Side-chain substitutions in a minibinder for a Nostocales GP-PDE domain

The target is a GP-PDE domain-containing protein from Nostocales.

Target sequence: MVEILAHRGNIIGSDYQRENQVSACKECLDLGFGLELDVRTYKNNLYAKHDQVTSEQTQSWTEIVEVVKNYPQLTIAINIKDTGNENALIKSIFQLNLLKVFLFDLELVVGIENYDSFTSVYKSLNSQLEIAIRVSDKGETLERAIESTSNVVWLDEFDSFWLSQQVIHKLNLAGKKVYAVAPDLHKHSANISLARCQEFAAWNVAGICTDYPIMLRDLLKEI

Starting binder sequence: MTRAERRARFTREERGYEDVRDKALAKLREVDASDDGDPEQREFLLQIIAVAMKFLQEAYERIAQ

Folding the sequences together gives this model.
Amino acid sequence: MVEILAHRGNIIGSDYQRENQVSACKECLDLGFGLELDVRTYKNNLYAKHDQVTSEQTQSWTEIVEVVKNYPQLTIAINIKDTGNENALIKSIFQLNLLKVFLFDLELVVGIENYDSFTSVYKSLNSQLEIAIRVSDKGETLERAIESTSNVVWLDEFDSFWLSQQVIHKLNLAGKKVYAVAPDLHKHSANISLARCQEFAAWNVAGICTDYPIMLRDLLKEI
Amino acid sequence: MTRAERRARFTREERGYEDVRDKALAKLREVDASDDGDPEQREFLLQIIAVAMKFLQEAYERIAQ
């Protein structure tokens, strides 16, 4: 069964007032969806927000973790947005025994060359930490992902629908657990996005990240 | 050689290692200036700096040739 991750906790499309909020997270988890969430550091504390944090009243990461810990069977993908407090993030994951968590977009923090040398430092804090490797049309190549020690791949179509069945098949044969970003994260209509997600599911991705998790689940049940 | 001259000779990735090291050093100074700085955060930052400096040393050796 293809996992469905609710992008920023969205359910019926992008909703700026609900994204990354603990109430939205709980609603998604109660419905059986995993989550994709953005984490940032501000004044040495962790917050959930896609953009730069400017207020201590921003949704705290601690409140989210207190909810997420009750759904250990659901996958949580964490977009790490900045540097300096990664040890606190990793500690929060493992002190609460969160079982299905991975970080992604670390390429934006440490670069793509020698990626494994940097991720080894993150993993030294906990050997069970999963850090995805990204494959995209922004220069992060399929070959880099296949050669990496990472077990999880994050697939992103920024500028074109470049993914194919052959690409997904190669990653699956290499033993990678593959998560794909739905086109709705890049401003495509729900109809275009859901049609693409049906292709991803037919190509046997492990999971899909979308702003329309309910509609996607209903669509995939009809197959 | 000035920082600007050196960075003009660096590749994009080599400039990235310098940026990673500089950001981690800035955070390390904040931790060291704090009365309640987290020793685990400090050790993580030192390890990140060490990795970045390894690749920066290779960059310096490359442009010296």
């Amino acid at each position: 069964m293809v996992e469905i991750l609710a992008h920023r906790g969205n359910i019926i499309g992008s909703d700026y007032q609900r994204e990354n909020q603990v109430s939205a997270c709980k609603e998604c988890l109660d419905l059986g969806f995993g989550l994709e969430l953005d984490v940032r550091t501000y004044k040495n504390n962790l917050y959930a927000k896609h953009d730069q944090v400017t207020s201590e009243q921003t949704q705290s990461w601690t409140e989210i973790v207190e909810v997420v810990k009750n759904y250990p069977q659901l996958t949580i993908a964490i977009n790490i947005k900045d540097t300096g407090n990664e040890n606190a993030l990793i500690k929060s994951i493992f002190q609460l025994n969160l079982l299905k968590v991975f970080l992604f977009d670390l390429e934006l923090v440490v670069g793509i060359e020698n990626y494994d040398s940097f991720t080894s430092v993150y993993k030294s804090l906990n050997s069970q930490l999963e850090i995805a490797i990204r494959v995209s049309d922004k220069g992060e190549t399929l070959e880099r992902a296949i050669e990496s020690t990472s077990n999880v791949v994050w697939l992103d179509e920024f500028d074109s629908f470049w993914l194919s069945q052959q690409v997904i098949h190669k990653l699956n044969l290499a033993g990678k657990k593959v998560y794909a970003v739905a086109p709705d994260l890049h401003k495509h209509s729900a109809n275009i996005s859901l049609a693409r997600c049906q292709e991803f599911a037919a190509w046997n991705v492990a999971g899909i990240c979308t702003d329309y998790p309910i509609m996607l689940r209903d669509l995939l049940k009809e197959i | 050689m000035t920082r600007a001259e050196r960075r003009a000779r660096f590749t994009r990735e080599e400039r990235g290692y310098e940026d990673v090291r500089d950001k981690a050093l800035a955070k390390l100074r904040e931790v060291d200036a704090s009365d309640d700085g987290d020793p685990e955060q400090r050790e993580f930052l030192l390890q990140i700096i060490a990795v970045a400096m390894k690749f920066l040393q290779e960059a310096y050796e490359r442009i010296a040739q």

All structures and binding changes here are computed, with outcomes judged by a prediction model's score and not by experiment.

The first mutant is F55V. On the binder's third helix, F55 lies against target residues N114, S117 and F118. The result is a large predicted loss, and the model cannot place the binder reliably. Valine is probably too short to cover the surface that the ring covers.

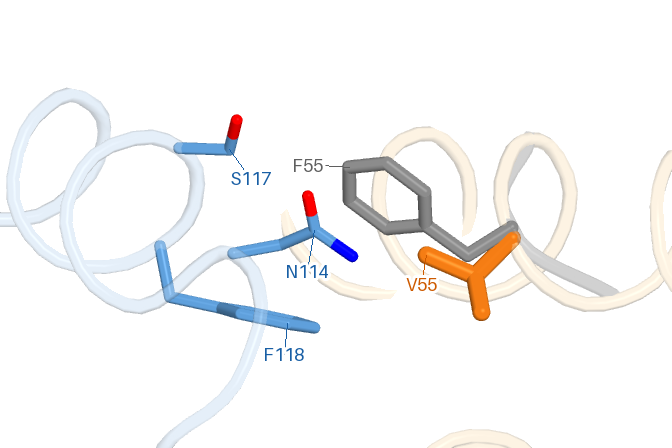
F55V laid onto the earlier pose near target N114, S117 and F118, with the old side chain gray, the new one orange and target residues blue. These views use one predicted model apiece and draw its polar contacts as dashes; the description keeps to bonds found in a majority of the models.

The starting design next receives V20A/K27N/E40R/Q47E. On helix 2, V20 grazes target V109, V110 and F118, while K27 hydrogen-bonds to target N44 and rests on G84. On helix 3, E40 forms a salt bridge with target K91, and Q47 touches target V121. This mutant is far inferior by the score and has no dependable pose. E40R would turn an attraction to K91 into a repulsion, but any of the four substitutions could contribute.

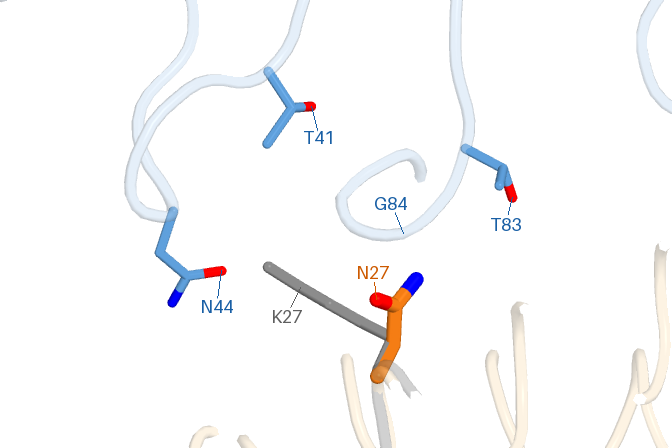
K27N overlaid on the earlier pose, with target T41, N44, T83 and G84.

E13L/K27L replaces two charged residues on helix 2. E13 lies along the target's G111–E113 loop and hydrogen-bonds to the backbone of I112 and E113, despite sharing the charge of E113. K27 contacts target N44 and G84. A large predicted loss follows, with no trustworthy placement. Leucine side chains cannot form hydrogen bonds, which may explain it, though the two positions cannot be separated.

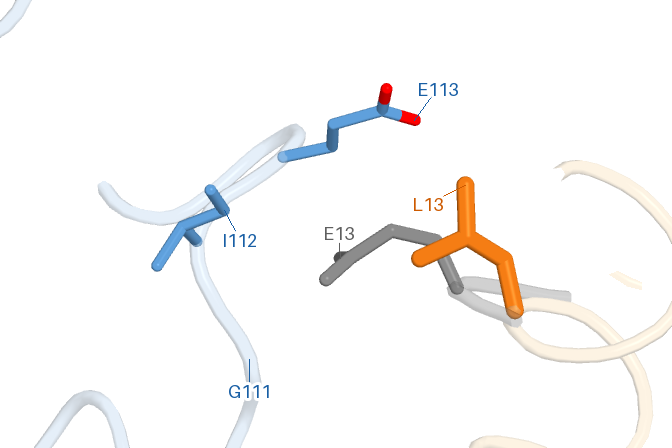
E13L superimposed on the earlier pose beside target G111, I112 and E113.

E13K/K27D/E40K/Q47E reverses the charges facing the target's G111–E113 loop, N44 and K91, and adds an acid beside target V121. By the score it is far inferior, and its pose is uncertain. K13 might seem a good match for target E113, but lysine cannot accept hydrogen bonds from a backbone, and K40 would face another lysine. Either could matter.

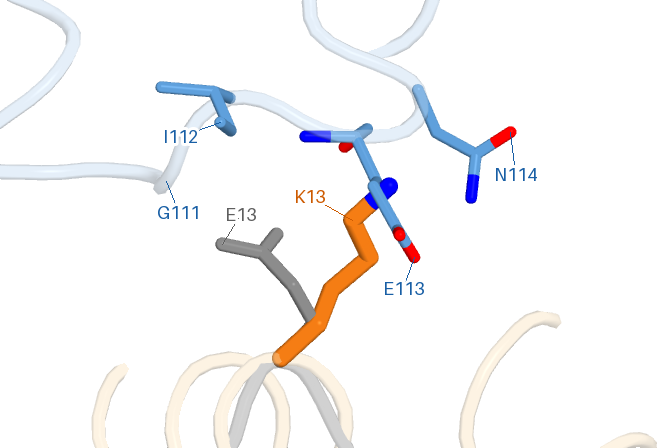
E13K laid onto the earlier pose, with target G111, I112, E113 and N114.

Q47E/F55Y alters two helix 3 residues, one touching target V121 and the other target N114, S117 and F118. The outcome is a predicted loss. The binder adopts a different pose, with E47 against target M215 and Y55 hydrogen-bonded to target D218. Burying a charge against V121 may be unfavorable, but the shift cannot be assigned to either substitution.

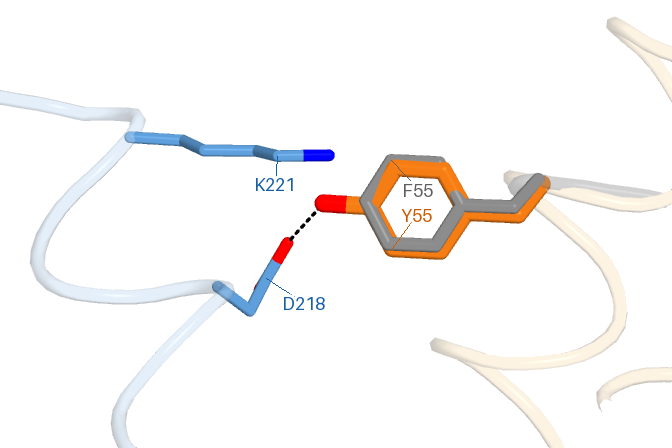
F55Y near target D218 and K221, with the old binder laid onto the new pose.

L45I changes the branching of a helix 3 residue that only brushes target G84. It brings a large predicted loss and leaves no reliable pose. So slight a contact does not explain this. Isoleucine branches close to the backbone and may disturb the binder's own helix packing.

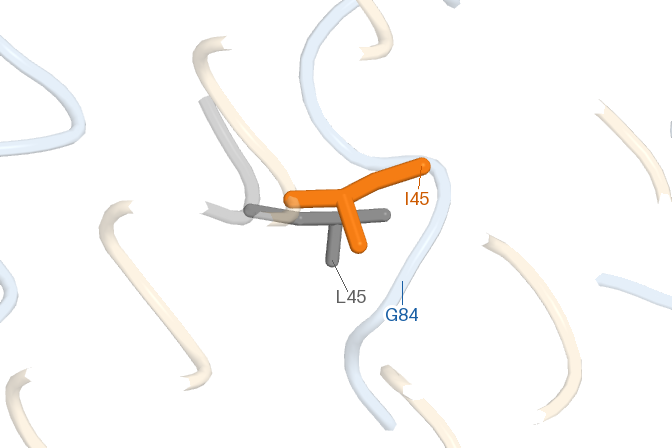
L45I beside target G84.

E13D/Q65R shortens the acid that bonds to the target's G111–E113 loop and replaces the binder's terminal residue, which has no lasting target contact. The pair is superior by the score and becomes the best design so far. D13 stays near target E113 without the earlier backbone bonds, and R65 makes no stable contact. Binder Y17 now packs against target I112, and binder V20 against L108 and I112, while the bonds from Y17 to the E113 backbone and from K27 to target N44 disappear. The shorter acid may let helix 2 settle against hydrophobic residues, although R65 could also contribute.

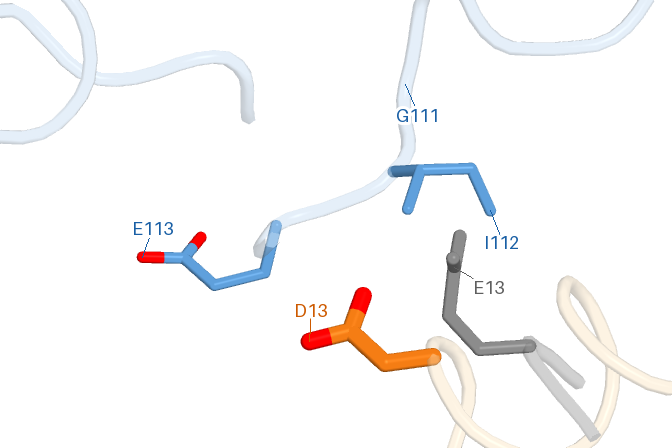
E13D alongside target G111, I112 and E113.

On that new background, V51Y enlarges a helix 3 residue that sits against target S117 and F118. The predicted loss is large, and the binder has no convincing placement. Valine probably fills a tight space between the helices, with little room for a ring.

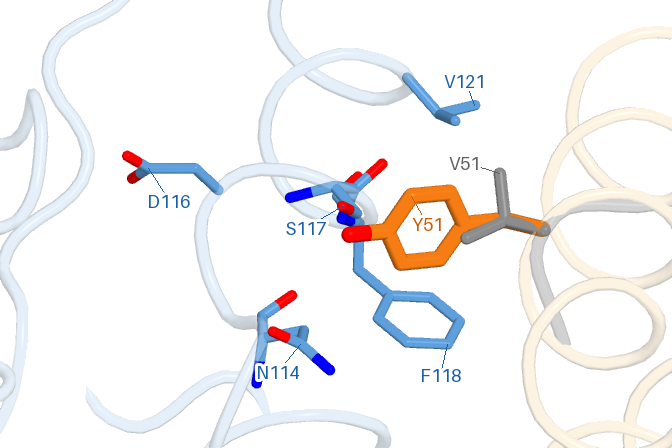
V51Y overlaid on the earlier pose, with target N114, D116, S117, F118 and V121.

Y17F removes a single hydroxyl from helix 2, where Y17 packs against target I112 and F118 and hydrogen-bonds to N114. The mutant is far inferior by the score, with no dependable pose. Since the ring is retained, the hydroxyl's hydrogen bonding is the likely missing ingredient.

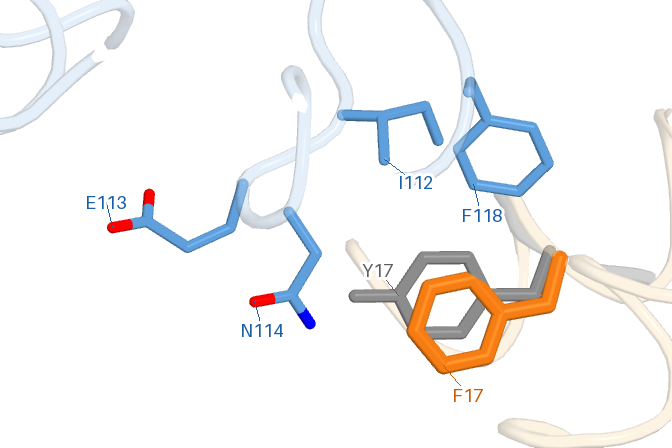
Y17F superimposed on the earlier pose among target I112, E113, N114 and F118.

In R12P/D13I/K23R/F55Y, the first three substitutions fall on helix 2. R12 skims target G111, K138 and G139, D13 lies near target E113, and K23 touches target L108. F55 covers target N114, S117 and F118. Together they give a predicted loss. P12 has no steady contact, I13 rests on E113, R23 bonds to the backbone of target V109, and Y55 bonds to S117 but leaves F118. Binder V20 and K27 pick up target V110 and T83, respectively, while the packing of Y17 and V20 on the target's L108/I112 patch is lost. Proline may distort the helix, and the new hydrogen bonds apparently do not compensate.

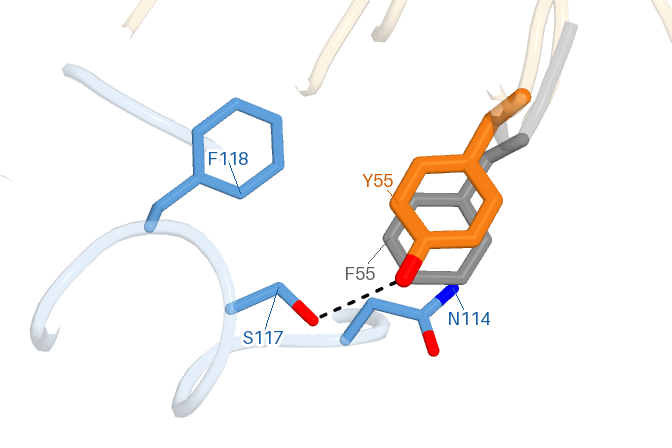
F55Y next to target N114, S117 and F118.

R12Y/K27L/F44L/F55Q changes two light contacts, R12 near target G111, K138 and G139 and K27 on target G84, along with two broad ones. F44 nestles among target E86, V121, Y122 and L125, and F55 covers target N114, S117 and F118. The score marks this mutant as far inferior, and no reliable pose emerges. Removing both rings from helix 3 is a plausible cause, though neither substitution is isolated.

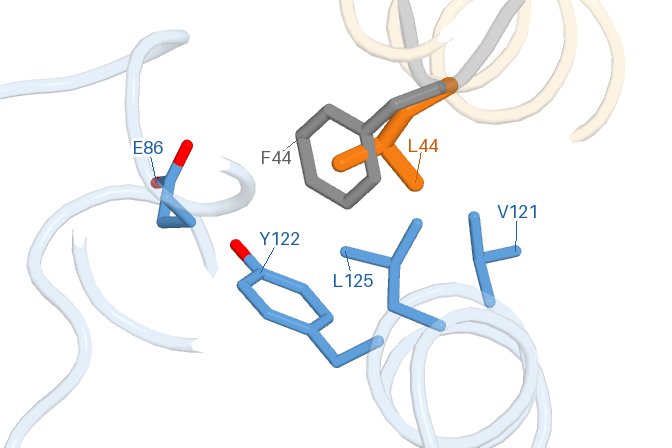
F44L laid onto the earlier pose, with target E86, V121, Y122 and L125.

E40Y replaces the binder's salt-bridge partner for target K91, and a predicted loss results. Y40 only grazes target N87. Farther away, binder Y17 regains its bond to the target E113 backbone, but Y17 and V20 lose their packing on the L108/I112 patch. This single substitution suggests that the negative charge is useful, consistent with the losses in mutants carrying R40 or K40.

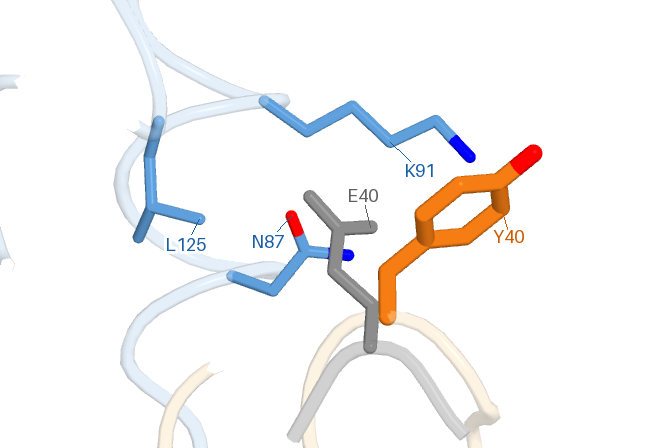
E40Y near target N87, K91 and L125.

R21Y changes a helix 2 residue with no persistent target contact. It yields a predicted gain and is carried forward with E13D/Q65R in the best design so far. Y21 makes no persistent contact either, so the interface offers no explanation. An effect on the binder's own fold is possible.

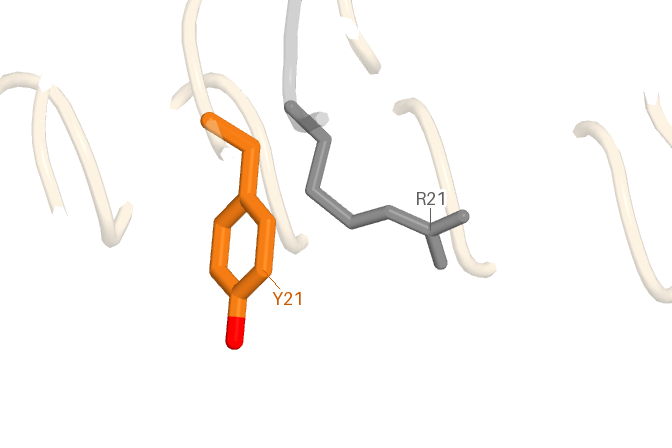
R21Y, with no target residue close enough to be drawn.

D13H/E40R/I48K/F55A spans both contacting helices. In the best design so far, D13 touches target G111 and bonds to the I112 and E113 backbone, E40 pairs with target K91, I48 packs against target V121 and Y122, and F55 covers target N114, S117 and F118. The combination is far inferior by the score and cannot be placed with confidence. It removes two acids, puts a charge into a hydrophobic contact and deletes a ring, any of which could be costly.

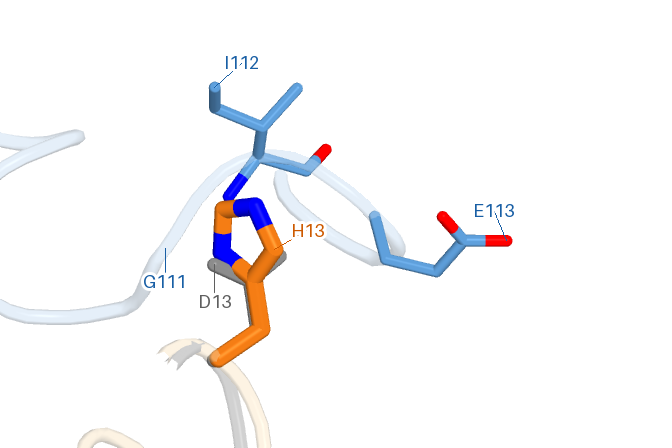
D13H overlaid on the earlier pose beside target G111, I112 and E113.

Next comes V20L/K27G/F55Y/Y60Q. Here V20 touches target V109, K27 touches target G84, F55 lies on target N114, S117 and F118, and Y60 has no regular target contact. The mutant shows a predicted gain, and all four substitutions join the best design so far. L20 reaches target V110 and F118, while Y55 keeps all three contacts and adds a hydrogen bond to S117. G27 and Q60 make no steady contact. Binder D13 gains packing on target I112, Y17 bonds to the target E113 backbone, and E40 bonds to target N87. Fuller packing around F118 and the extra bonds may account for the gain. F55Y also appears in two inferior mutants, however, and cannot take the credit alone.

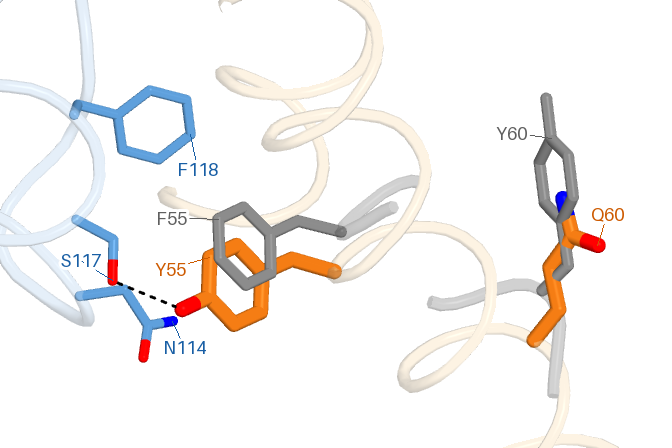
F55Y and Y60Q, with target N114, S117 and F118.

K23L/D38N/Q41H/A52I involves two marginal contacts, K23 with target T83 and A52 with target F118, and two polar ones. D38, in the loop before helix 3, bonds to target N87. Q41 bonds to the backbone of target G84, E86 and N87 and to the E86 side chain, and packs against N85 and N87. The predicted loss is large, with no credible pose. Histidine probably cannot reproduce the glutamine's network, though the other substitutions may share the blame.

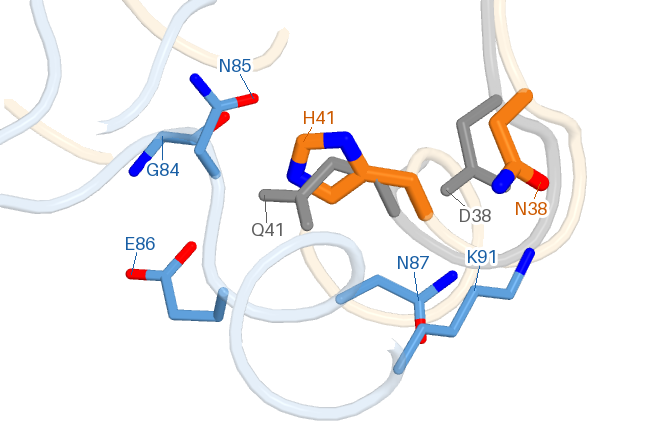
Q41H and D38N superimposed on the earlier pose, with target G84, N85, E86, N87 and K91.

Y17F returns on the current background, where Y17 bonds to target N114 and the E113 backbone and packs against F118. It is again far inferior by the score. F17 rests on target V110, N114 and F118, and binder L20 and I48 gain contacts with target T83 and F118, respectively. Both bonds from position 17 vanish, however, and binder D13 loses its hold on target I112 and E113. The hydroxyl seems to anchor this part of helix 2 to the target loop.

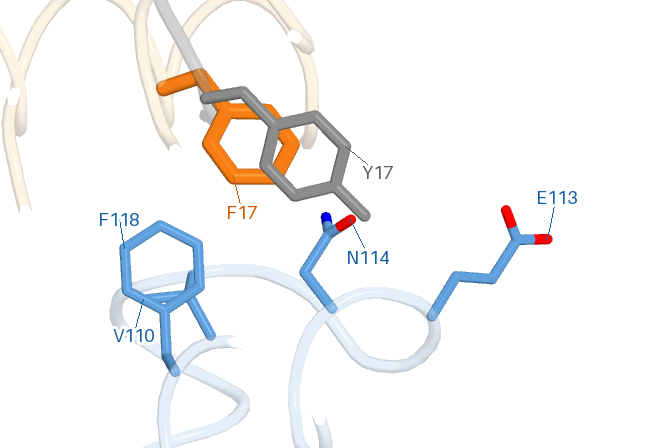
Y17F among target V110, E113, N114 and F118.

L20W enlarges the helix 2 residue that packs against target V110 and F118. It produces a large predicted loss. W20 keeps both contacts and adds target I80, K81, D82, T83 and V109. Binder Y17 gains packing on target V110 and N114, and binder E30 touches target K43. Yet D13 no longer packs on target I112, and Y17 loses its bond to the target E113 backbone. The bulky ring may push helix 2 out of position, which shows that more contact need not mean a better fit.

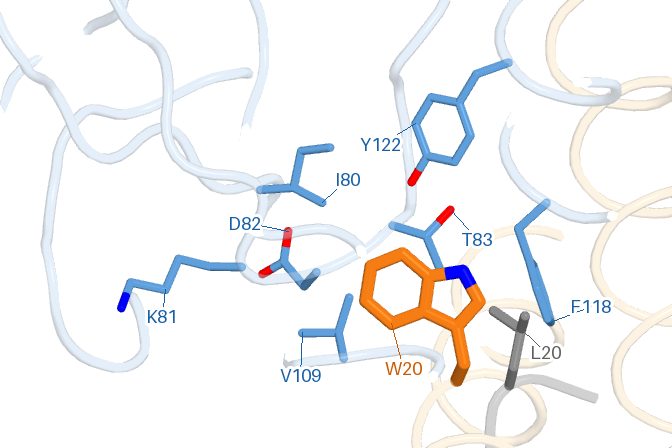
L20W with target I80, K81, D82, T83, V109, F118 and Y122.

The best design overall carries E13D/V20L/R21Y/K27G/F55Y/Y60Q/Q65R. It is far superior to the start by the score, and its interface is predicted with confidence.

Final binder sequence: MTRAERRARFTRDERGYEDLYDKALAGLREVDASDDGDPEQREFLLQIIAVAMKYLQEAQERIAR

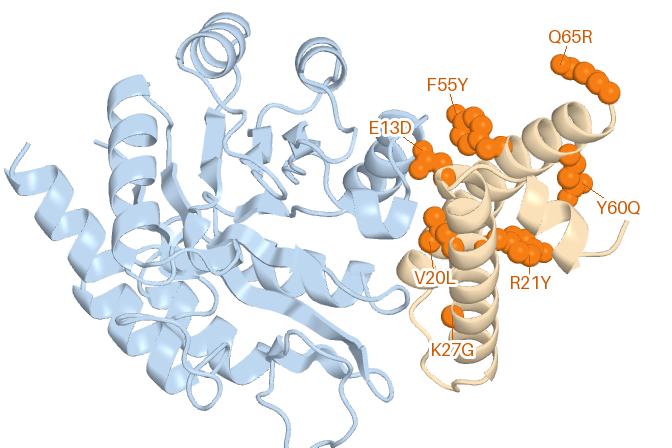
The whole final complex, with the target pale blue, the binder pale orange and side chains that differ from the start as orange spheres.

The predictions favor a hydrophobic face against the target helix bearing F118, V121, Y122 and L125, with polar anchors on either side. On binder helix 3, that face consists of F44, I48, a compact V51 and an aromatic residue at 55, where tyrosine can also bond to target S117. Neutral Q47 borders it, and leucine is preferred to isoleucine at 45. On helix 2, a medium aliphatic side chain at 20 suits target V110 and F118.

For the anchors, the predictions favor a short acid at binder position 13 and tyrosine at 17 against the target's G111–N114 loop. On the other side, binder D38 and Q41 bond to the target's G84–N87 stretch, and an acid at 40 pairs with target K91. Single substitutions support Y17, L20, Y21, E40, L45, V51 and a ring at 55, while the other preferences rest on modelled contacts and combined changes. The predictions argue against removing the hydroxyl at 17, placing large rings at 20 or 51, shrinking 55 and giving up the negative charge at 40.